Q: The target is a putative PadR family transcriptional regulator from bacteria.

Target sequence: MRIERELMRGAGPAAVLKLLEPGERYGYELVQRLANQSEGLLTMGQSTLYPLLYNLEAKKLIAGRTDTAGTRPRRYYRLTARGKRELAKQQKQWETVTAAMAALGVTGPRPGGAA

Starting binder: MTEEELDKIIDDYIEEITSQLSLEEAREFFKEFKKNLKKFKGFYSEDEVKGMQKFLDKFKEKIQ

In silico complex, binder last:
Amino acid sequence: MRIERELMRGAGPAAVLKLLEPGERYGYELVQRLANQSEGLLTMGQSTLYPLLYNLEAKKLIAGRTDTAGTRPRRYYRLTARGKRELAKQQKQWETVTAAMAALGVTGPRPGGAA
Amino acid sequence: MTEEELDKIIDDYIEEITSQLSLEEAREFFKEFKKNLKKFKGFYSEDEVKGMQKFLDKFKEKIQ
Repeated sequence: MRIERELMRGAGPAAVLKLLEPGERYGYELVQRLANQSEGLLTMGQSTLYPLLYNLEAKKLIAGRTDTAGTRPRRYYRLTARGKRELAKQQKQWETVTAAMAALGVTGPRPGGAA
Repeated sequence: MTEEELDKIIDDYIEEITSQLSLEEAREFFKEFKKNLKKFKGFYSEDEVKGMQKFLDKFKEKIQ
């Protein structure tokens, strides 16, 4: 199954950027929110999510800060101005791809069983 | 991004992860990260792979 590859190239980055649109979040919160808000369809463990976060930060699409005020250090991630522009671009690209895949019949009503 | 900036990011990520996980959990994280990098290496650029490998090397030192 190639779902993780597609997630890592297109869906994963867009999903993370979208989750950061309302405000900053820490890494474990992103794991939980990704699973919950995608209804389990784009679930990533920390070992898959942190490489994605690293690559987004290296591209300056997100920025991290470490908060040491609590009982444990937490690294909070926020969307940068560049990240906001990339999210808008990704949203348009996903709309285009979704329309194209639907027109080709790749997506649509789930293939029904003979029932 | 400069190599020094990337090194600091790696150190900050390692500190966050190890501060939130038990040692046993951190070792499991390391195993899964390593497995996922190997499985999906062709998805990443050479520079991304180098960064993730540096992350793994530094993480391994921290959980020993």

A: All structures and binding outcomes here are computational predictions, not experimental measurements.

Q: The first step is E16D+F43L, in the binder's first and second helices. The starting design has no reliable pose, so neither old residue has known contacts. What happens?

A: The variant is more likely to bind, by the model, and becomes the parent sequence. D16 hydrogen-bonds to target Y50 and rests against R75, while L43 meets target R9. The shorter side chains may seat the helices better, though neither edit can be credited alone.

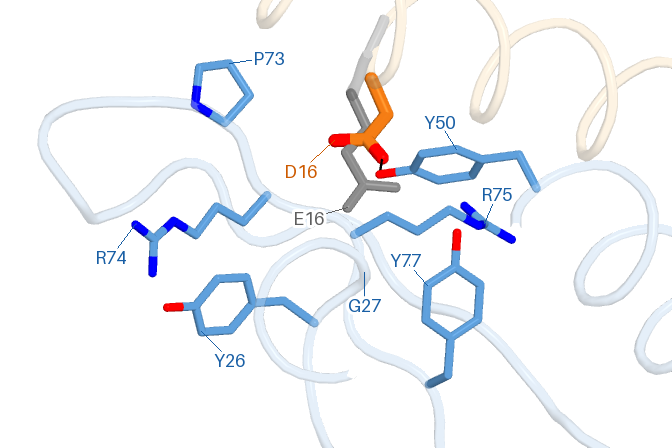
E16D near target Y50 and R75, with the old side chain gray, the new one orange and target residues blue. Dashes in these pictures mark polar contacts in a single prediction; a bond that most other predictions lack is treated as absent in the text.

Q: L6, in the first helix, lies against target A58. What does L6R do?

A: Predicted binding is about the same, so the parent sequence stays. R6 hydrogen-bonds to target Y54, perhaps offsetting the loss of packing on A58 and, further away, on target K60 and R9.

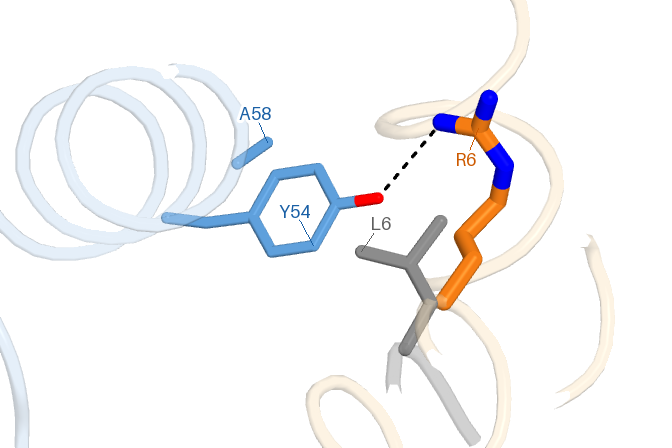
L6R beside target Y54 and A58.

Q: How about L6V+F29G? Besides L6 on target A58, this changes F29, which covers target Q46, S47 and Y50 from the second helix.

A: It is far less likely to bind, by the model, and is dropped. No dependable pose remains. Glycine removes the whole ring and tends to destabilize helices, a plausible cause, although valine may contribute.

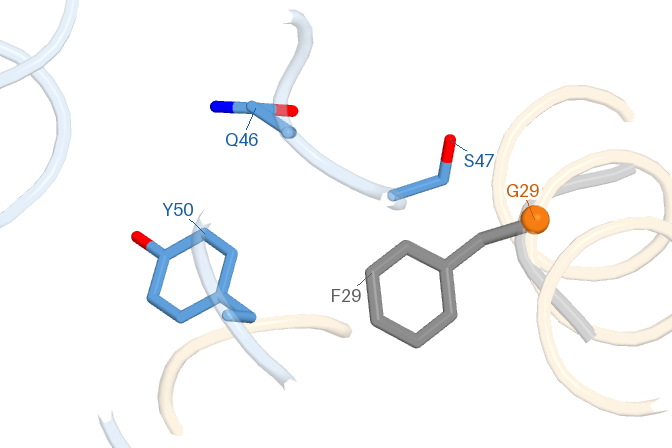
F29G by target Q46, S47 and Y50, laid onto the parent sequence's pose.

Q: F29S+E48D+M52E changes that same ring and reaches into the third helix, where E48 forms a salt bridge with target K59 and M52 grazes target N55. The result?

A: A much weaker binder is expected, and the edits are discarded. The model cannot place it with confidence. Two hydrophobic side chains turn polar and the salt-bridging acid gets shorter, and any of these could be responsible.

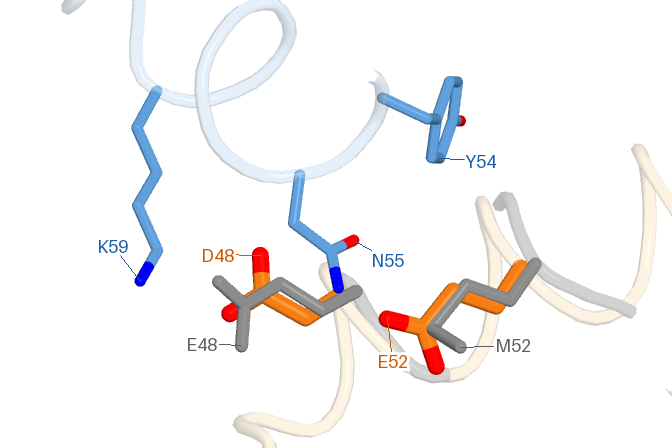
M52E and E48D near target Y54, N55 and K59, laid onto the parent sequence's pose.

Q: What if F29L alone replaces the ring lying on target Q46, S47 and Y50?

A: The prediction hardly moves, and F29 stays. Leucine keeps Q46 and S47, while binder F33 picks up S47 and Y50 and binder N36 hydrogen-bonds to S47. A smaller hydrophobic residue seems adequate when neighbors can fill in.

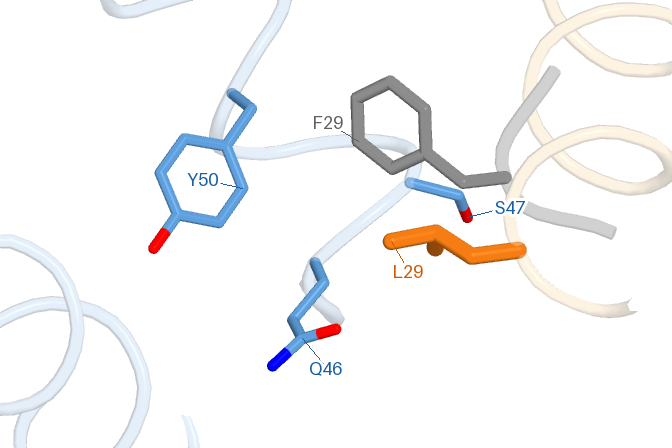
F29L against target Q46, S47 and Y50.

Q: Y13, in the first helix, nestles among target Y50, L53, Y54, R75 and Y77, hydrogen-bonding to E57 and the L53 backbone. How does Y13F fare?

A: By the model it is less likely to bind, so tyrosine is retained. The pose becomes uncertain. Only the hydroxyl is removed, which suggests that its hydrogen bonding helps fix the ring in place.

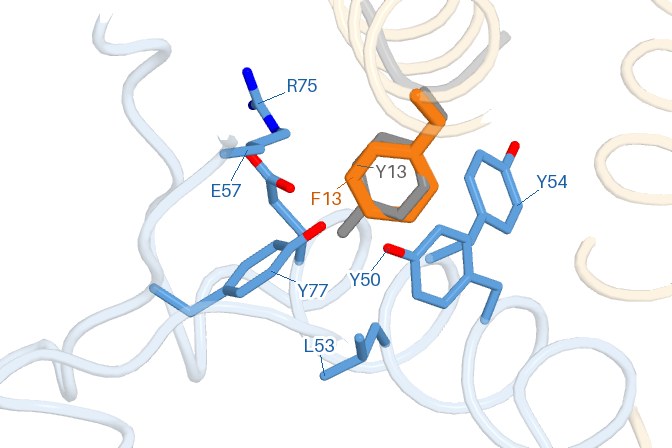
Y13F among target Y50, L53, Y54, E57, R75 and Y77.

Q: In L21S+F33M, the binder's loop residue L21 only brushes target Q46, and F33 sits on target P51. What follows?

A: This is expected to be a stronger binder and is the new parent sequence. S21 has no lasting target contact, while M33 spans target S47 and P51. Binder N36 hydrogen-bonds to S47, the binder's G42 backbone bonds to target R9, and L43 shifts from R9 to R5. Flexible methionine may let the second helix settle, but the serine could matter too.

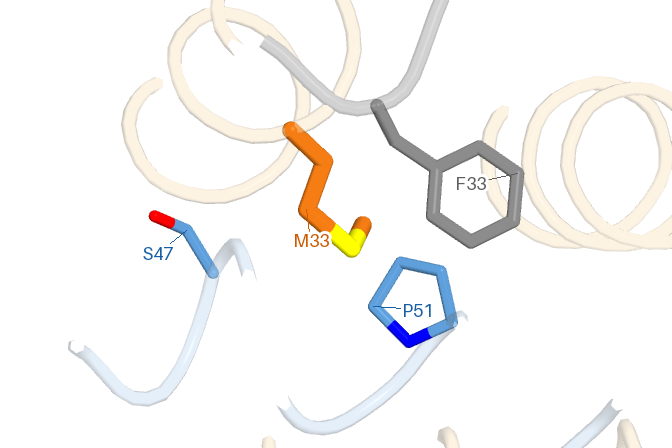
F33M beside target S47 and P51.

Q: Next is D16Y+S19I+L43E. D16 hydrogen-bonds to target Y50 and the R75 backbone, S19 skims target R72 and P73, and L43 lies on target R5 and M8.

A: The model makes it much less likely to bind, and the parent sequence stands. Y16 spreads over target Y50, T66 and P73 through R75, I19 meets P73, and E43 pairs with R5. However, binder D12 loses its salt bridge to R75, and binder Y13 its bond to the L53 backbone. The bulky tyrosine may displace these interactions, though it is not tested alone.

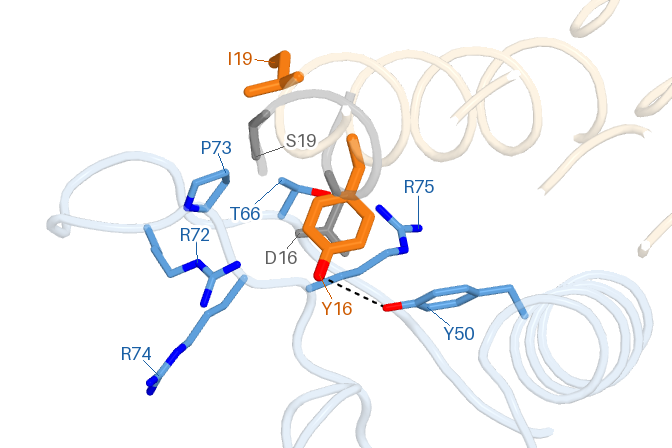
D16Y and S19I near target Y50, T66 and R72 through R75.

Q: What does L6F make of the leucine's contact with target A58?

A: A weaker binder is expected, so L6 remains. The ring lies on target Y54 instead, and binder M1 leaves target K60. Possibly a rigid ring fits this end of the helix less well than leucine or flexible arginine.

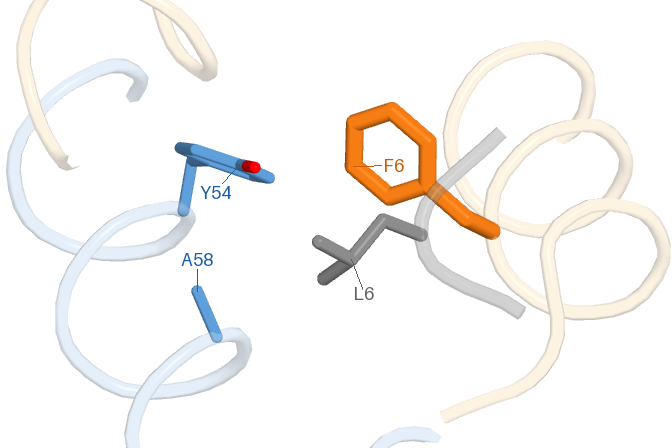
L6F next to target Y54 and A58.

Q: And L6W+M33N, with L6 on target A58 and M33 on target S47 and P51?

A: Binding is far less likely, by the model, and neither edit is kept. There is no trustworthy pose. Tryptophan may repeat phenylalanine's trouble, while short, polar asparagine is probably poor cover for a proline ring.

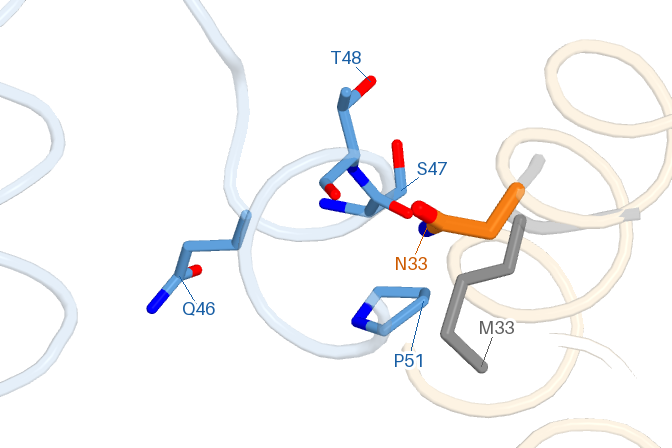
M33N near target Q46, S47, T48 and P51, laid onto the parent sequence's pose.

Q: Binder M52 now touches target P51, L52 and N55. What comes of M52L?

A: A much stronger binder is expected, and it takes over as the parent sequence. The leucine contacts just P51. Binder F40 gains target R5 and L43 gains target E6 and R9, while binder N36 loses its hydrogen bonds. Compact leucine may seat the helices better, but the contacts don't fully explain so large a gain.

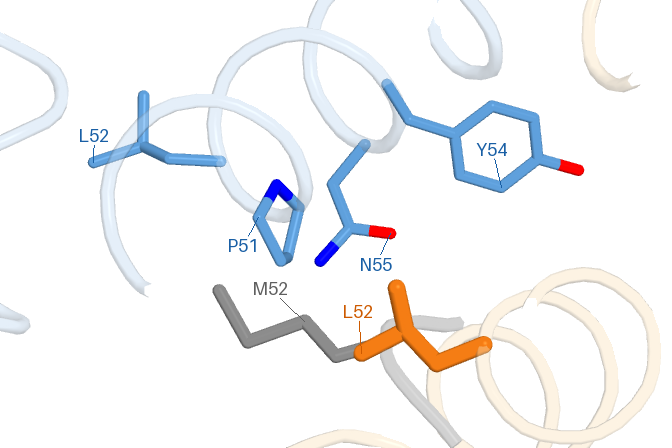
M52L near target P51, L52, Y54 and N55.

Q: Consider E15Y+D16I+N36E. E15 barely reaches target P73, D16 hydrogen-bonds to target Y50 and the R75 backbone, and N36 lies loosely by target R5, S47 and T48.

A: It is about as likely to bind as before, by the model, and is not adopted. Y15 packs against target T68 and P73, I16 against T66, P73 and R74, and E36 forms a salt bridge with R5. These gains may simply balance the lost hydrogen bonds of D16.

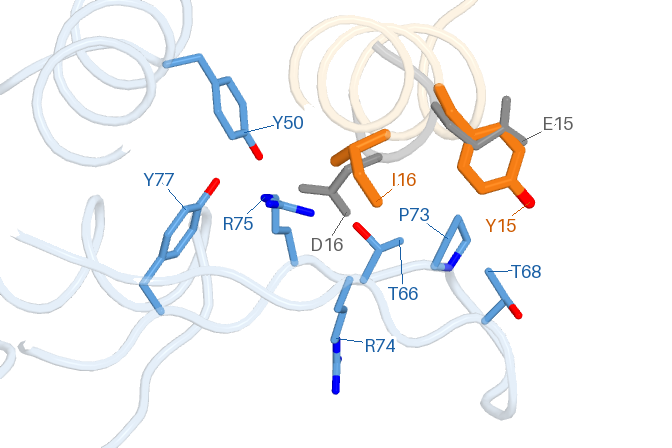
D16I and E15Y near target Y50, T66, T68 and P73 through R75.

Q: E32, in the second helix, hardly contacts target S47. Does E32R change anything?

A: Expected binding is essentially unchanged, and the parent sequence holds. Arginine leans on S47 without affecting other contacts, so charge appears to matter little at this peripheral position.

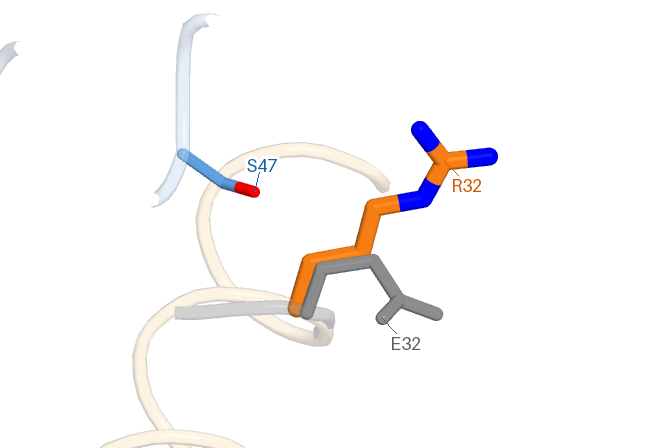
E32R beside target S47.

Q: What about D12E+Q20N+F40Y? D12 makes a salt bridge with target R75, Q20 grazes target R72 and R74, and F40 rests on target R5.

A: The model rates it more likely to bind, and all three edits enter the parent sequence. E12 preserves the salt bridge and Y40 stays on R5. N20 packs against R72 and hydrogen-bonds to the target's P73 backbone. That new bond may help, as may glutamate's greater preference for helices, but their effects are not separated.

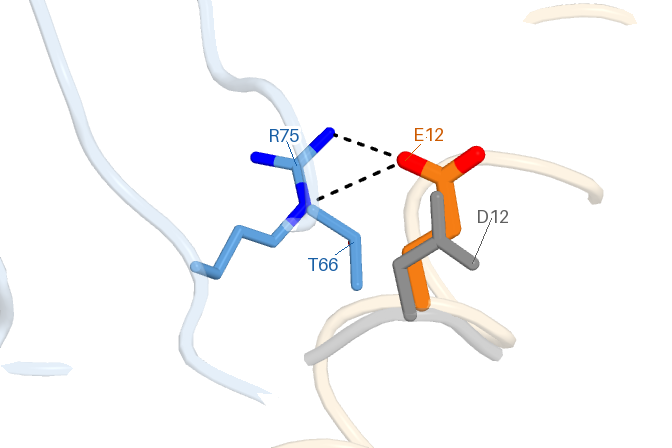
D12E near target T66 and R75.

Q: With S19 on target P73 and binder L52 on target P51 and N55, how does S19M+L52E do?

A: It is expected to be a far weaker binder and is set aside. M19 stays on P73, and E52 touches P51 and Y54, bonding to Y54 through its backbone. Binder L6, I9 and E48 lose their packing on target A58, Y54 and N55, respectively. A charge in this hydrophobic spot is the likely culprit, though both variants carrying E52 include other edits.

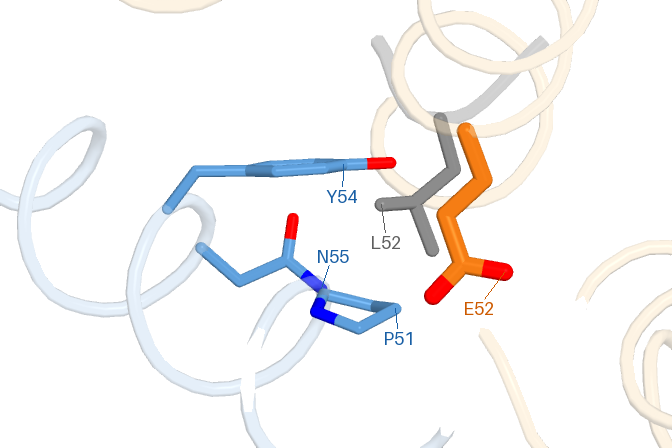
L52E among target P51, Y54 and N55.

Q: Now D16Q+L43M+E48L. D16 contacts target R74 and R75, L43 lies on target R5, E6 and R9, and E48 touches target N55 and forms salt bridges with R9 and K59.

A: By the model, this is much less likely to bind, so the parent sequence is unchanged. Q16 hydrogen-bonds to target Y50 and the R75 backbone, and M43 keeps E6 and R9. L48 packs against target Y54 and N55, while binder F55 leaves Y54. Losing the salt bridges is a plausible reason, although the other edits may share the blame.

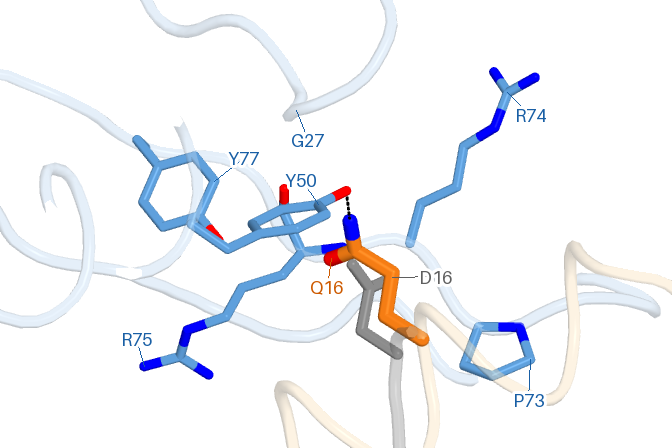
D16Q near target Y50 and P73 through R75.

Q: What happens with I17M+F29S+Y40W? I17 packs against target Y50, F29 against Q46, S47 and Y50, and Y40 against target R5.

A: The expected result is a far weaker binder, which is not carried forward. M17 stays on Y50 and W40 adds target T48, but S29 only just reaches S47. Every variant with glycine or serine at 29 fares badly, whereas leucine is tolerated. That suggests a need for hydrophobic bulk, though the small residues never appear alone.

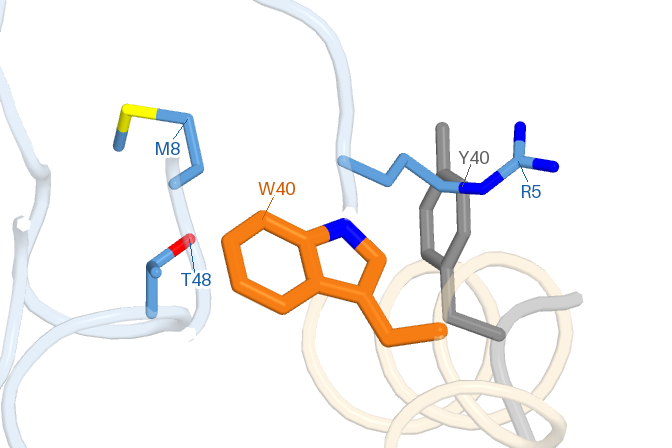
Y40W beside target R5, M8 and T48.

Q: Which design is best overall?

A: It is the parent sequence carrying D12E+E16D+Q20N+L21S+F33M+F40Y+F43L+M52L. By the model, it is far more likely to bind than the start, and its interface is confidently predicted.

Final binder: MTEEELDKIIDEYIEDITSNSSLEEAREFFKEMKKNLKKYKGLYSEDEVKGLQKFLDKFKEKIQ

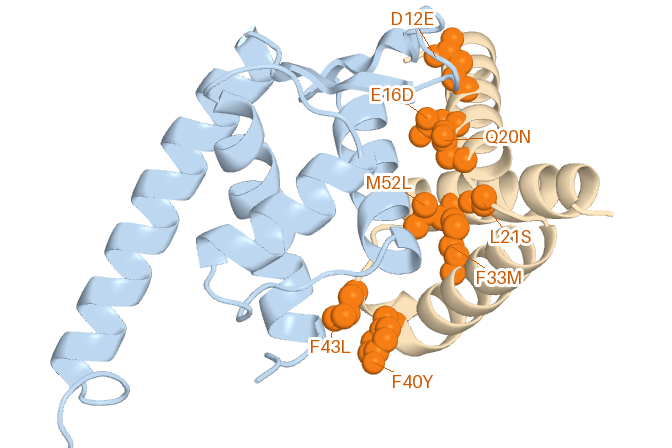
The final complex, with the target pale blue, the binder pale orange and side chains differing from the start as orange spheres.

Q: What does this target want from a binder?

A: The predictions favor hydrophobic cover for the target helix bearing Y50, P51 and Y54. Binder Y13 is central, with its ring packed and its hydroxyl available to hydrogen-bond, flanked by I9, I10 and I17. They also favor leucine at binder position 52, phenylalanine or leucine at 29, methionine at 33 and leucine at 6.

Around that core, the favored design meets the target's basic residues with acids: E12 for R75, and E48 for R9 and K59. Its short polar D16 and N20 bond to the target backbone at R75 and P73, while Y40 and L43 cover target R5.

Single edits argue against phenylalanine at binder position 6 or 13. Combined edits warn, less certainly, against tiny residues at 29, asparagine at 33, glutamate at 52 and giving up E48. Extra contacts offer little predicted benefit when they come at the cost of existing ones.